A tyrosine projects from a helix of this transcriptional repressor from Candidatus Poseidoniales, offering a broad aromatic face beside an arginine and a patch of nonpolar strand residues. A 77-residue minibinder is modelled with its strands across this site. All structures and outcomes here come from computation, and none from experiment.

Target sequence: MSKPSAADQPRRRMTWQKRTIHDAVVDRHDHPTAQELHKELLHHGIGLATVYRNLAHLATEGHIQAVNHRGEIRYDCNMSEHAHASCTMCGALWDIPLPANVELTTSDQILSVEHVSLTLHGVCRNCTT

Starting binder: QFFMILFDENGDYVIVLTPYEGDLYMKVFTKKELAEKILDKVKELARELSKKYRVRFYIFADDGSIEPLYEFVFEKQ

Predicted structure:
Amino acid sequence: MSKPSAADQPRRRMTWQKRTIHDAVVDRHDHPTAQELHKELLHHGIGLATVYRNLAHLATEGHIQAVNHRGEIRYDCNMSEHAHASCTMCGALWDIPLPANVELTTSDQILSVEHVSLTLHGVCRNCTT
Amino acid sequence: QFFMILFDENGDYVIVLTPYEGDLYMKVFTKKELAEKILDKVKELARELSKKYRVRFYIFADDGSIEPLYEFVFEKQ
Repeated sequence: MSKPSAADQPRRRMTWQKRTIHDAVVDRHDHPTAQELHKELLHHGIGLATVYRNLAHLATEGHIQAVNHRGEIRYDCNMSEHAHASCTMCGALWDIPLPANVELTTSDQILSVEHVSLTLHGVCRNCTT
Repeated sequence: QFFMILFDENGDYVIVLTPYEGDLYMKVFTKKELAEKILDKVKELARELSKKYRVRFYIFADDGSIEPLYEFVFEKQ
């Protein structure tokens, strides 16, 4: 399944670019920014605005999620429930499992829990010696 | 986790808005040769946003460069 020809339609070109961007973000766990993905895709001739637009489409479709991490938008392909760890020294962000025995103490003001977000903040192994 | 991405209708630039540590980061990505042409237009949006936020404004080339082409701070009005 090669790229469609230039004479096809913009819709087919967008689908090819969307597939390329999808393949660059899936199965990774380093939570890249759009700019980092764009650098990896420069040889495909895909512009940064196209990367942002397609990442937004993939997120709307539920294939990835976007998070604001320390003032940058980072993309996470892991759509299962999980927690994050963040390094306070270098800003690295990675997935960790949700703790199995988390007790949620809710106030009387919350009738049901729809979502739990947990991020551990510390210093990663690369920043310690 | 709030953020906003704004796309220019002509495809000339994209604007990424992310709050962080009390500031609003406004990062504009565009082709290097277009940066001066769009500067006044995107600065006007930053001035509008500064009515509610302290805005840290950047224009970056969309070629993988790390250094901004322009950098300003718009103090909260």

The starting design is the current lead until a variant outranks it, and all edits are made in the binder. The first variant is Q1V/D62N, where Gln1 grazes target Asn68 and Ser117, and loop residue Asp62 rests on target Leu48. It ranks lower. Val1 meets Asn68 and Asn62 still touches Leu48, so the contacts leave the decline unexplained.

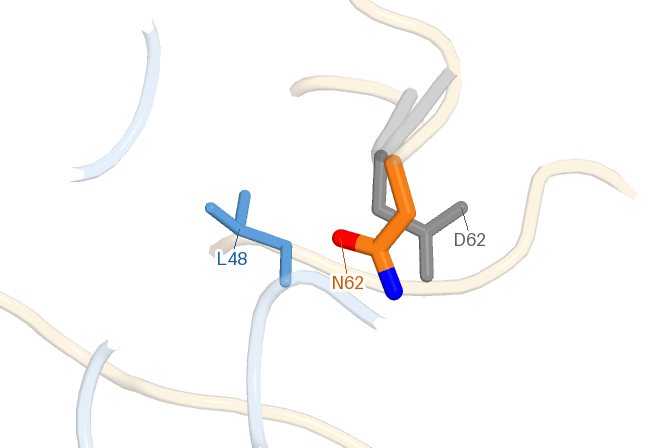
D62N beside target Leu48, with the old side chain gray, the new one orange and the target blue. The close-ups each come from a single predicted structure, whose polar contacts are dashed; the description keeps to bonds found in a majority of the models.

F3H/K52R changes Phe3, which lies against target Ala66 and Ile73 from the first strand, and binder Lys52, a helix residue without lasting target contact. The modelled interaction gets weaker. His3 keeps both partners and Arg52 gains none. The more polar ring may contribute in this background, but neither edit is isolated.

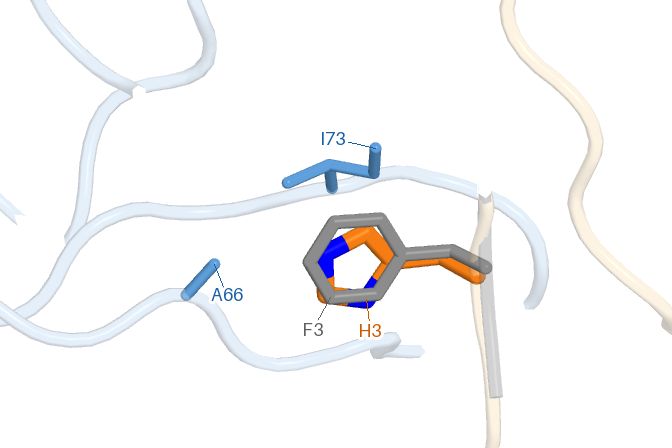
F3H with target Ala66 and Ile73.

In I5V/D12E, first-strand Ile5 starts against target Tyr52 and Ile73, while loop residue Asp12 has no consistent partner. This variant comes out behind in the prediction. Val5 retains only Tyr52, suggesting that a side chain one carbon shorter cannot span the patch.

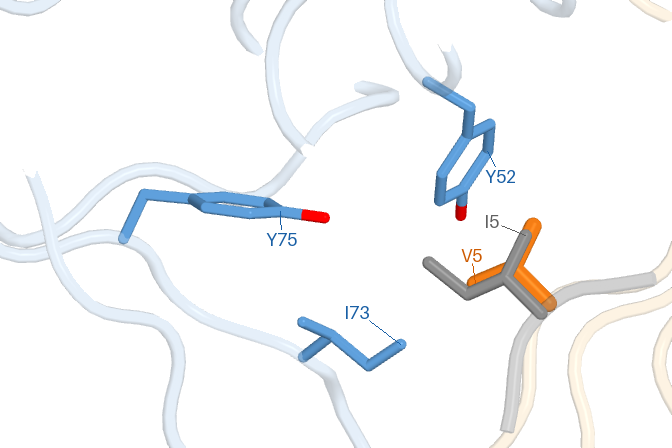
I5V with target Tyr52, Ile73 and Tyr75.

F3H/F7E replaces two first-strand rings: Phe3, on target Ala66 and Ile73, and Phe7, on target Tyr52 and Arg53. The modelled interface deteriorates. No reliable binding arrangement emerges, perhaps because too much nonpolar surface goes at once.

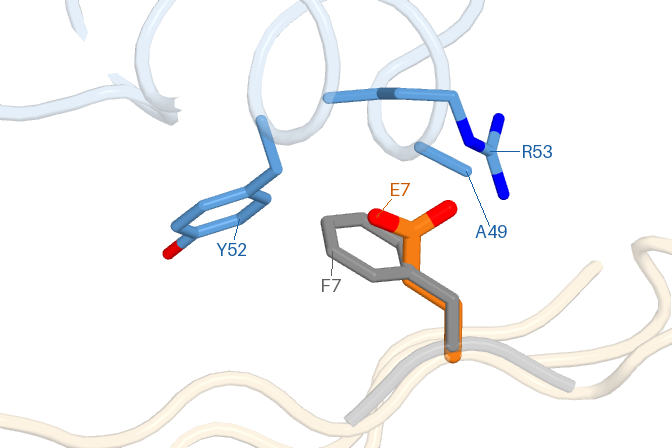
F7E, overlaid on the earlier pose, with target Ala49, Tyr52 and Arg53.

Next is T18L/D62W. Second-strand Thr18 touches target Asn68, Gly71 and Ile73 and hydrogen-bonds to the Gly71 backbone; Asp62 contacts target Leu48. The variant ranks lower, and its placement is uncertain. Leucine lacks the bonding hydroxyl and tryptophan adds considerable bulk, so either could be responsible.

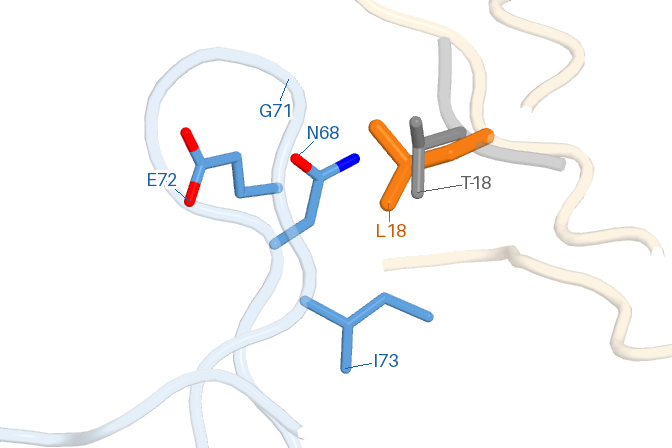
T18L with target Asn68, Gly71, Glu72 and Ile73.

I5Y/T18S alters Ile5, on target Tyr52 and Ile73, and Thr18, bonded to target Gly71. The modelled interaction gets much weaker, with no dependable pose. Tyrosine may crowd the patch, while serine keeps a hydroxyl but gives up threonine's methyl group.

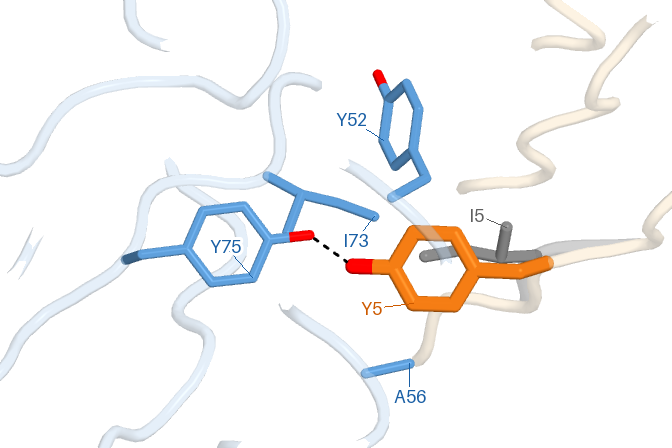
I5Y with target Tyr52, Ala56, Ile73 and Tyr75.

I5V/D62F shortens that same Ile5 and puts a ring where Asp62 meets target Leu48. It falls far behind in the prediction and cannot be placed reliably. The earlier valine variant suffers less, hinting that position 62 accommodates aromatic bulk poorly.

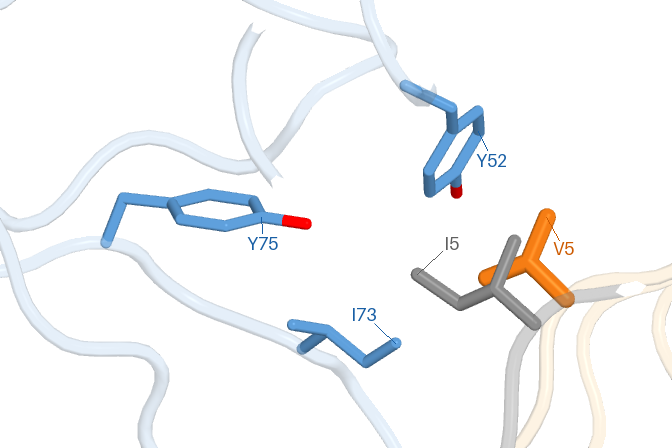
I5V beside target Tyr52, Ile73 and Tyr75.

F3N/F29Q substitutes amides for Phe3, on target Ala66 and Ile73, and third-strand Phe29, on target Leu48 and Tyr52. The modelled interface deteriorates. The new contacts are uncertain, but polar amides are probably poor covers for these nonpolar surfaces.

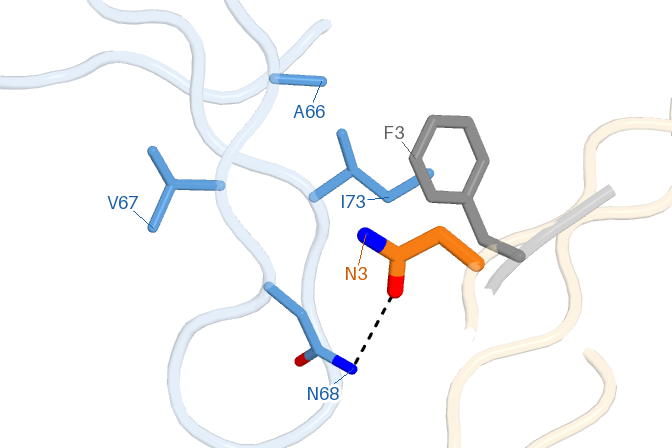
F3N with target Ala66, Val67, Asn68 and Ile73.

F3V/P19E changes Phe3, again over target Ala66 and Ile73, and second-strand Pro19, whose backbone hydrogen-bonds to target Asn68. The pair ranks lower and yields no trustworthy pose. Valine may lack a ring's reach, although its effect cannot be separated from the glutamate's.

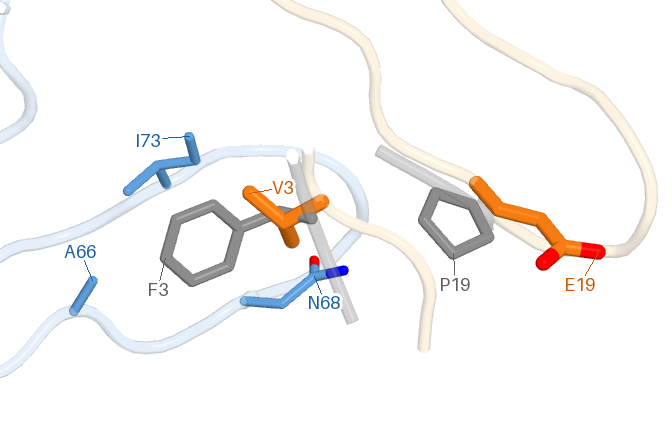
F3V and P19E with target Ala66, Asn68 and Ile73.

F7E/I66P replaces Phe7, against target Tyr52 and Arg53, and binder Ile66, a loop residue with no regular target contact. The modelled interaction gets stronger, and this becomes the current lead. Glu7 forms a salt bridge with Arg53 and a hydrogen bond to target His57. Binder Ile5 shifts from Tyr52 to target Ala56, while binder Val14 and Phe29 gain target Arg53 and Ala49, respectively. Charge pairing is a plausible cause, though Pro66 could help by stiffening its loop. F7E also appears in a lower-ranked variant, so its context matters.

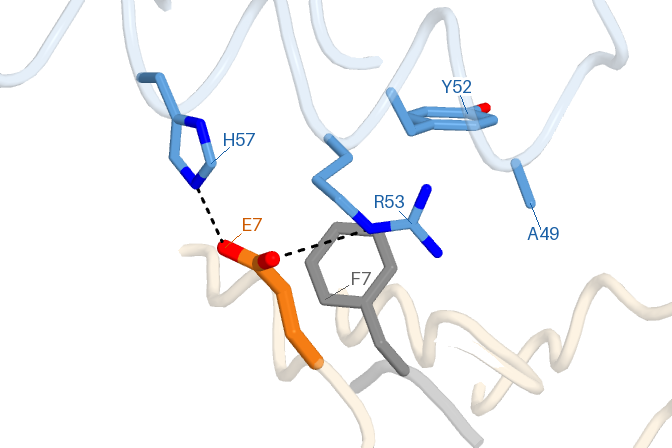
F7E with target Ala49, Tyr52, Arg53 and His57.

E7R/F29Y reverses the charge facing target Arg53 and His57 and adds a hydroxyl to Phe29, on target Leu48, Ala49 and Tyr52. The modelled interface deteriorates sharply, leaving no credible pose. Repulsion between arginines is a likely cost, and burying the hydroxyl may be another.

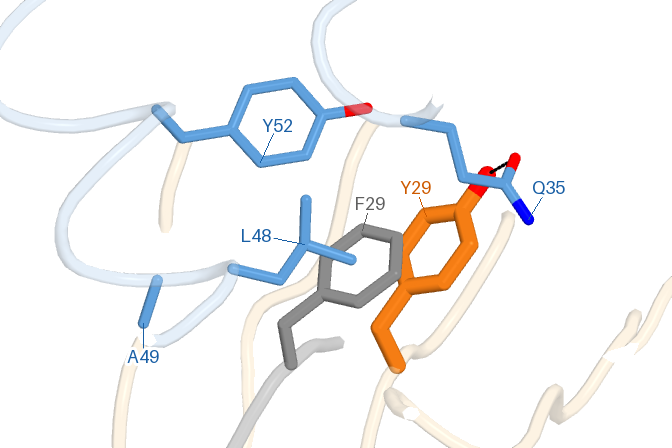
F29Y with target Gln35, Leu48, Ala49 and Tyr52.

Q1N/P19E edits Gln1, now resting on target Asn68, and Pro19, now only brushing target Asn68 and Gly71. The variant comes out ahead in the prediction, and both edits carry forward. Asn1 keeps its contact, and the Glu19 backbone hydrogen-bonds to Asn68. Releasing proline's constraint may let the strand settle better, though either edit could contribute.

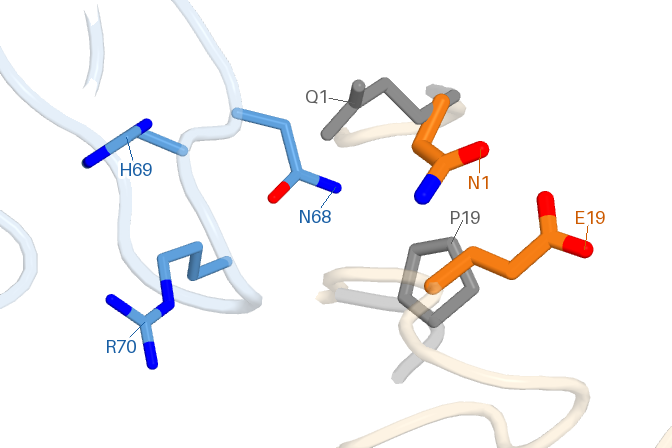
P19E and Q1N with target Asn68, His69 and Arg70.

F2L/E19D changes two residues whose backbones hydrogen-bond to target Asn68. It ranks lower. Both bonds survive and Asp19 adds another to Asn68, but binder Phe3 loses contact with target Val67. The lost packing may outweigh the extra bond, which must compete with water.

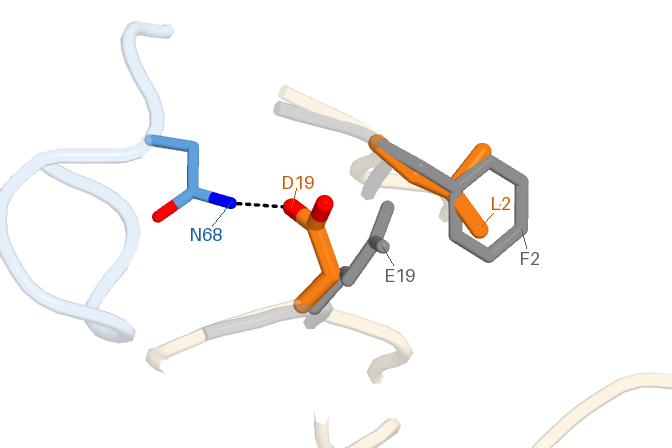
E19D and F2L with target Asn68.

In F3H/Y25L, Phe3 starts against target Ala66, Val67, Asn68 and Ile73, while third-strand Tyr25 has no stable target partner. The modelled interface improves, making this the current lead. His3 keeps Ala66 and Ile73, and Leu25 reaches target Gly71, although binder Gly11 loses a backbone hydrogen bond to target Arg53. Since earlier F3H variants rank lower, the leucine or the changed background may account for the gain.

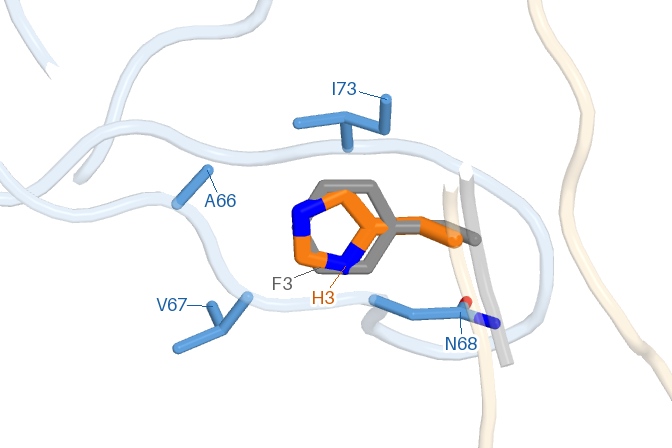
F3H with target Ala66, Val67, Asn68 and Ile73.

E7Y/V14I replaces Glu7, paired with target Arg53 and His57, and second-strand Val14, on target Ala49 and Tyr52. The modelled interaction gets weaker. Tyr7 lies against Tyr52 and Arg53, Ile14 adds target Leu48, and several other contacts shift. The new packing apparently fails to repay the lost salt bridge and hydrogen bond.

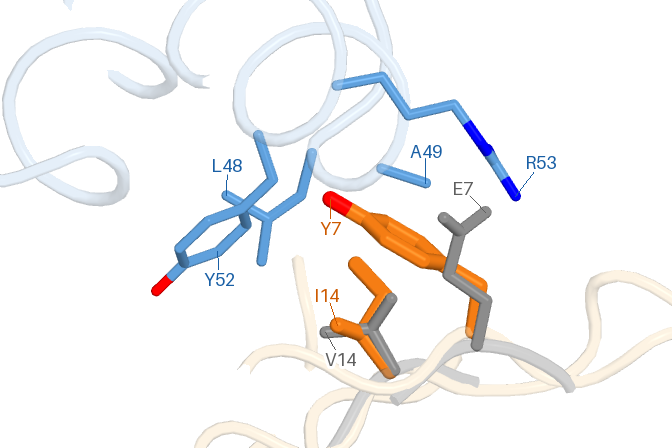
E7Y and V14I, with the old binder overlaid on the new pose, beside target Leu48, Ala49, Tyr52 and Arg53.

N1Q/E7P changes Asn1, which hydrogen-bonds to the backbone of target Asn68, and Glu7, bonded to target Arg53 and His57. The variant comes out behind in the prediction. Gln1 touches Asn68 without that bond, and Pro7 only skims Arg53. The missing polar contacts probably matter, and proline may also distort the strand.

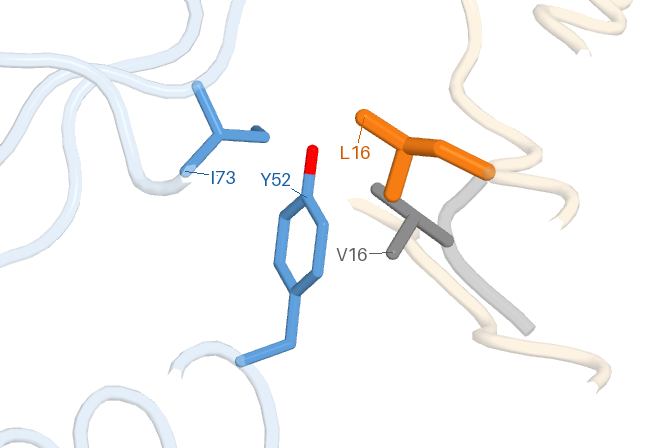
V16L with target Tyr52 and Ile73.



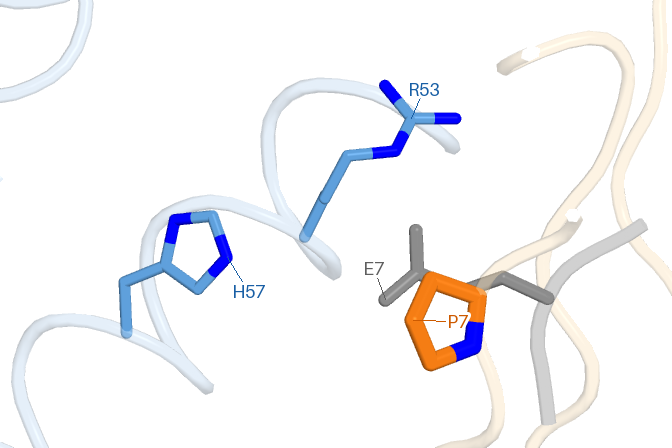
E7P with target Arg53 and His57.

V16L/E19T, which precedes N1Q/E7P in the run and starts from the same current lead, alters second-strand Val16, on target Tyr52 and Ile73, and Glu19, backbone-bonded to target Asn68. It ranks far lower, with no reliable placement. Leucine may be too long for the space that valine fills, though threonine could share responsibility.

V14F/E19Q enlarges Val14, on target Ala49 and Tyr52, and neutralizes Glu19, whose backbone bonds to target Asn68. The modelled interface deteriorates markedly. Gln19 keeps the bond and Phe14 adds target Leu48, but binder Ile5 trades target Ala56 and Ile73 for Tyr52, and binder Asn1 loses its packing against Asn68. The larger ring plausibly pushes the sheet out of position.

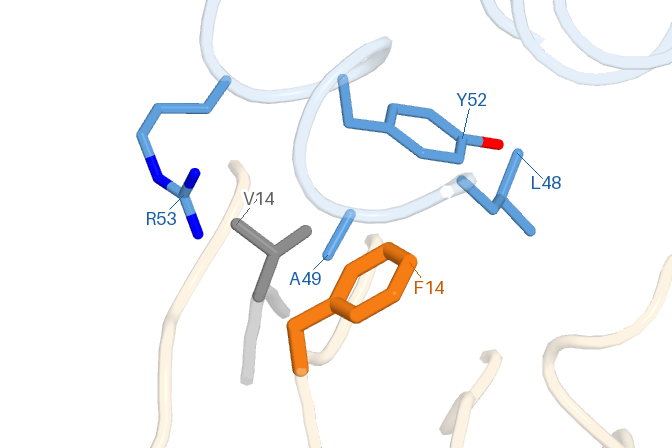
V14F with target Leu48, Ala49, Tyr52 and Arg53.

The best design overall carries Q1N/F3H/F7E/P19E/Y25L/I66P. It ranks far higher than the start, and its interface is predicted with confidence.

Final binder: NFHMILEDENGDYVIVLTEYEGDLLMKVFTKKELAEKILDKVKELARELSKKYRVRFYIFADDGSPEPLYEFVFEKQ

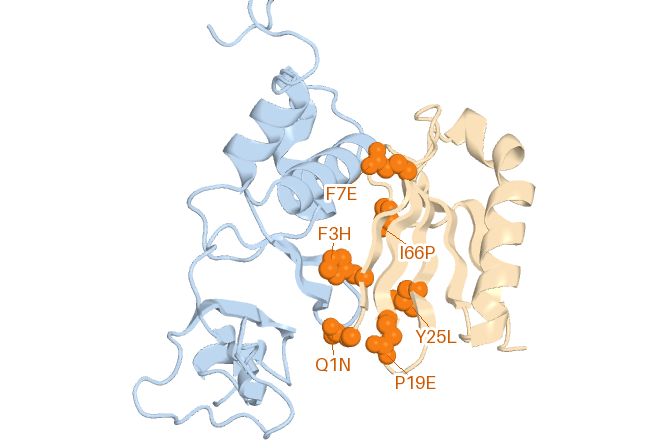
The final complex, with the target pale blue, the binder pale orange and side chains that differ from the start as orange spheres.

The predictions favor a sheet with closely fitted nonpolar side chains: binder Ile5, Val14, Val16 and Phe29 covering the surface around target Tyr52 and Ile73. Beside them, they favor glutamate at binder position 7 for target Arg53 and His57, a ring at position 3 over target Ala66, and Thr18, Tyr20 and Leu25 around target Gly71. Hydrogen bonds secure the edges, from binder Asn1 and the backbones of positions 2 and 19 to target Asn68, and from binder Asp62 to the backbones of target Leu48 and Ala49.

Because the edits come in pairs, the cautions are inferences. The predictions disfavor extra bulk at binder positions 5, 14, 16 and 62, a shorter side chain at 5, positive charge or proline at 7, replacement of Thr18, and added polarity at 29.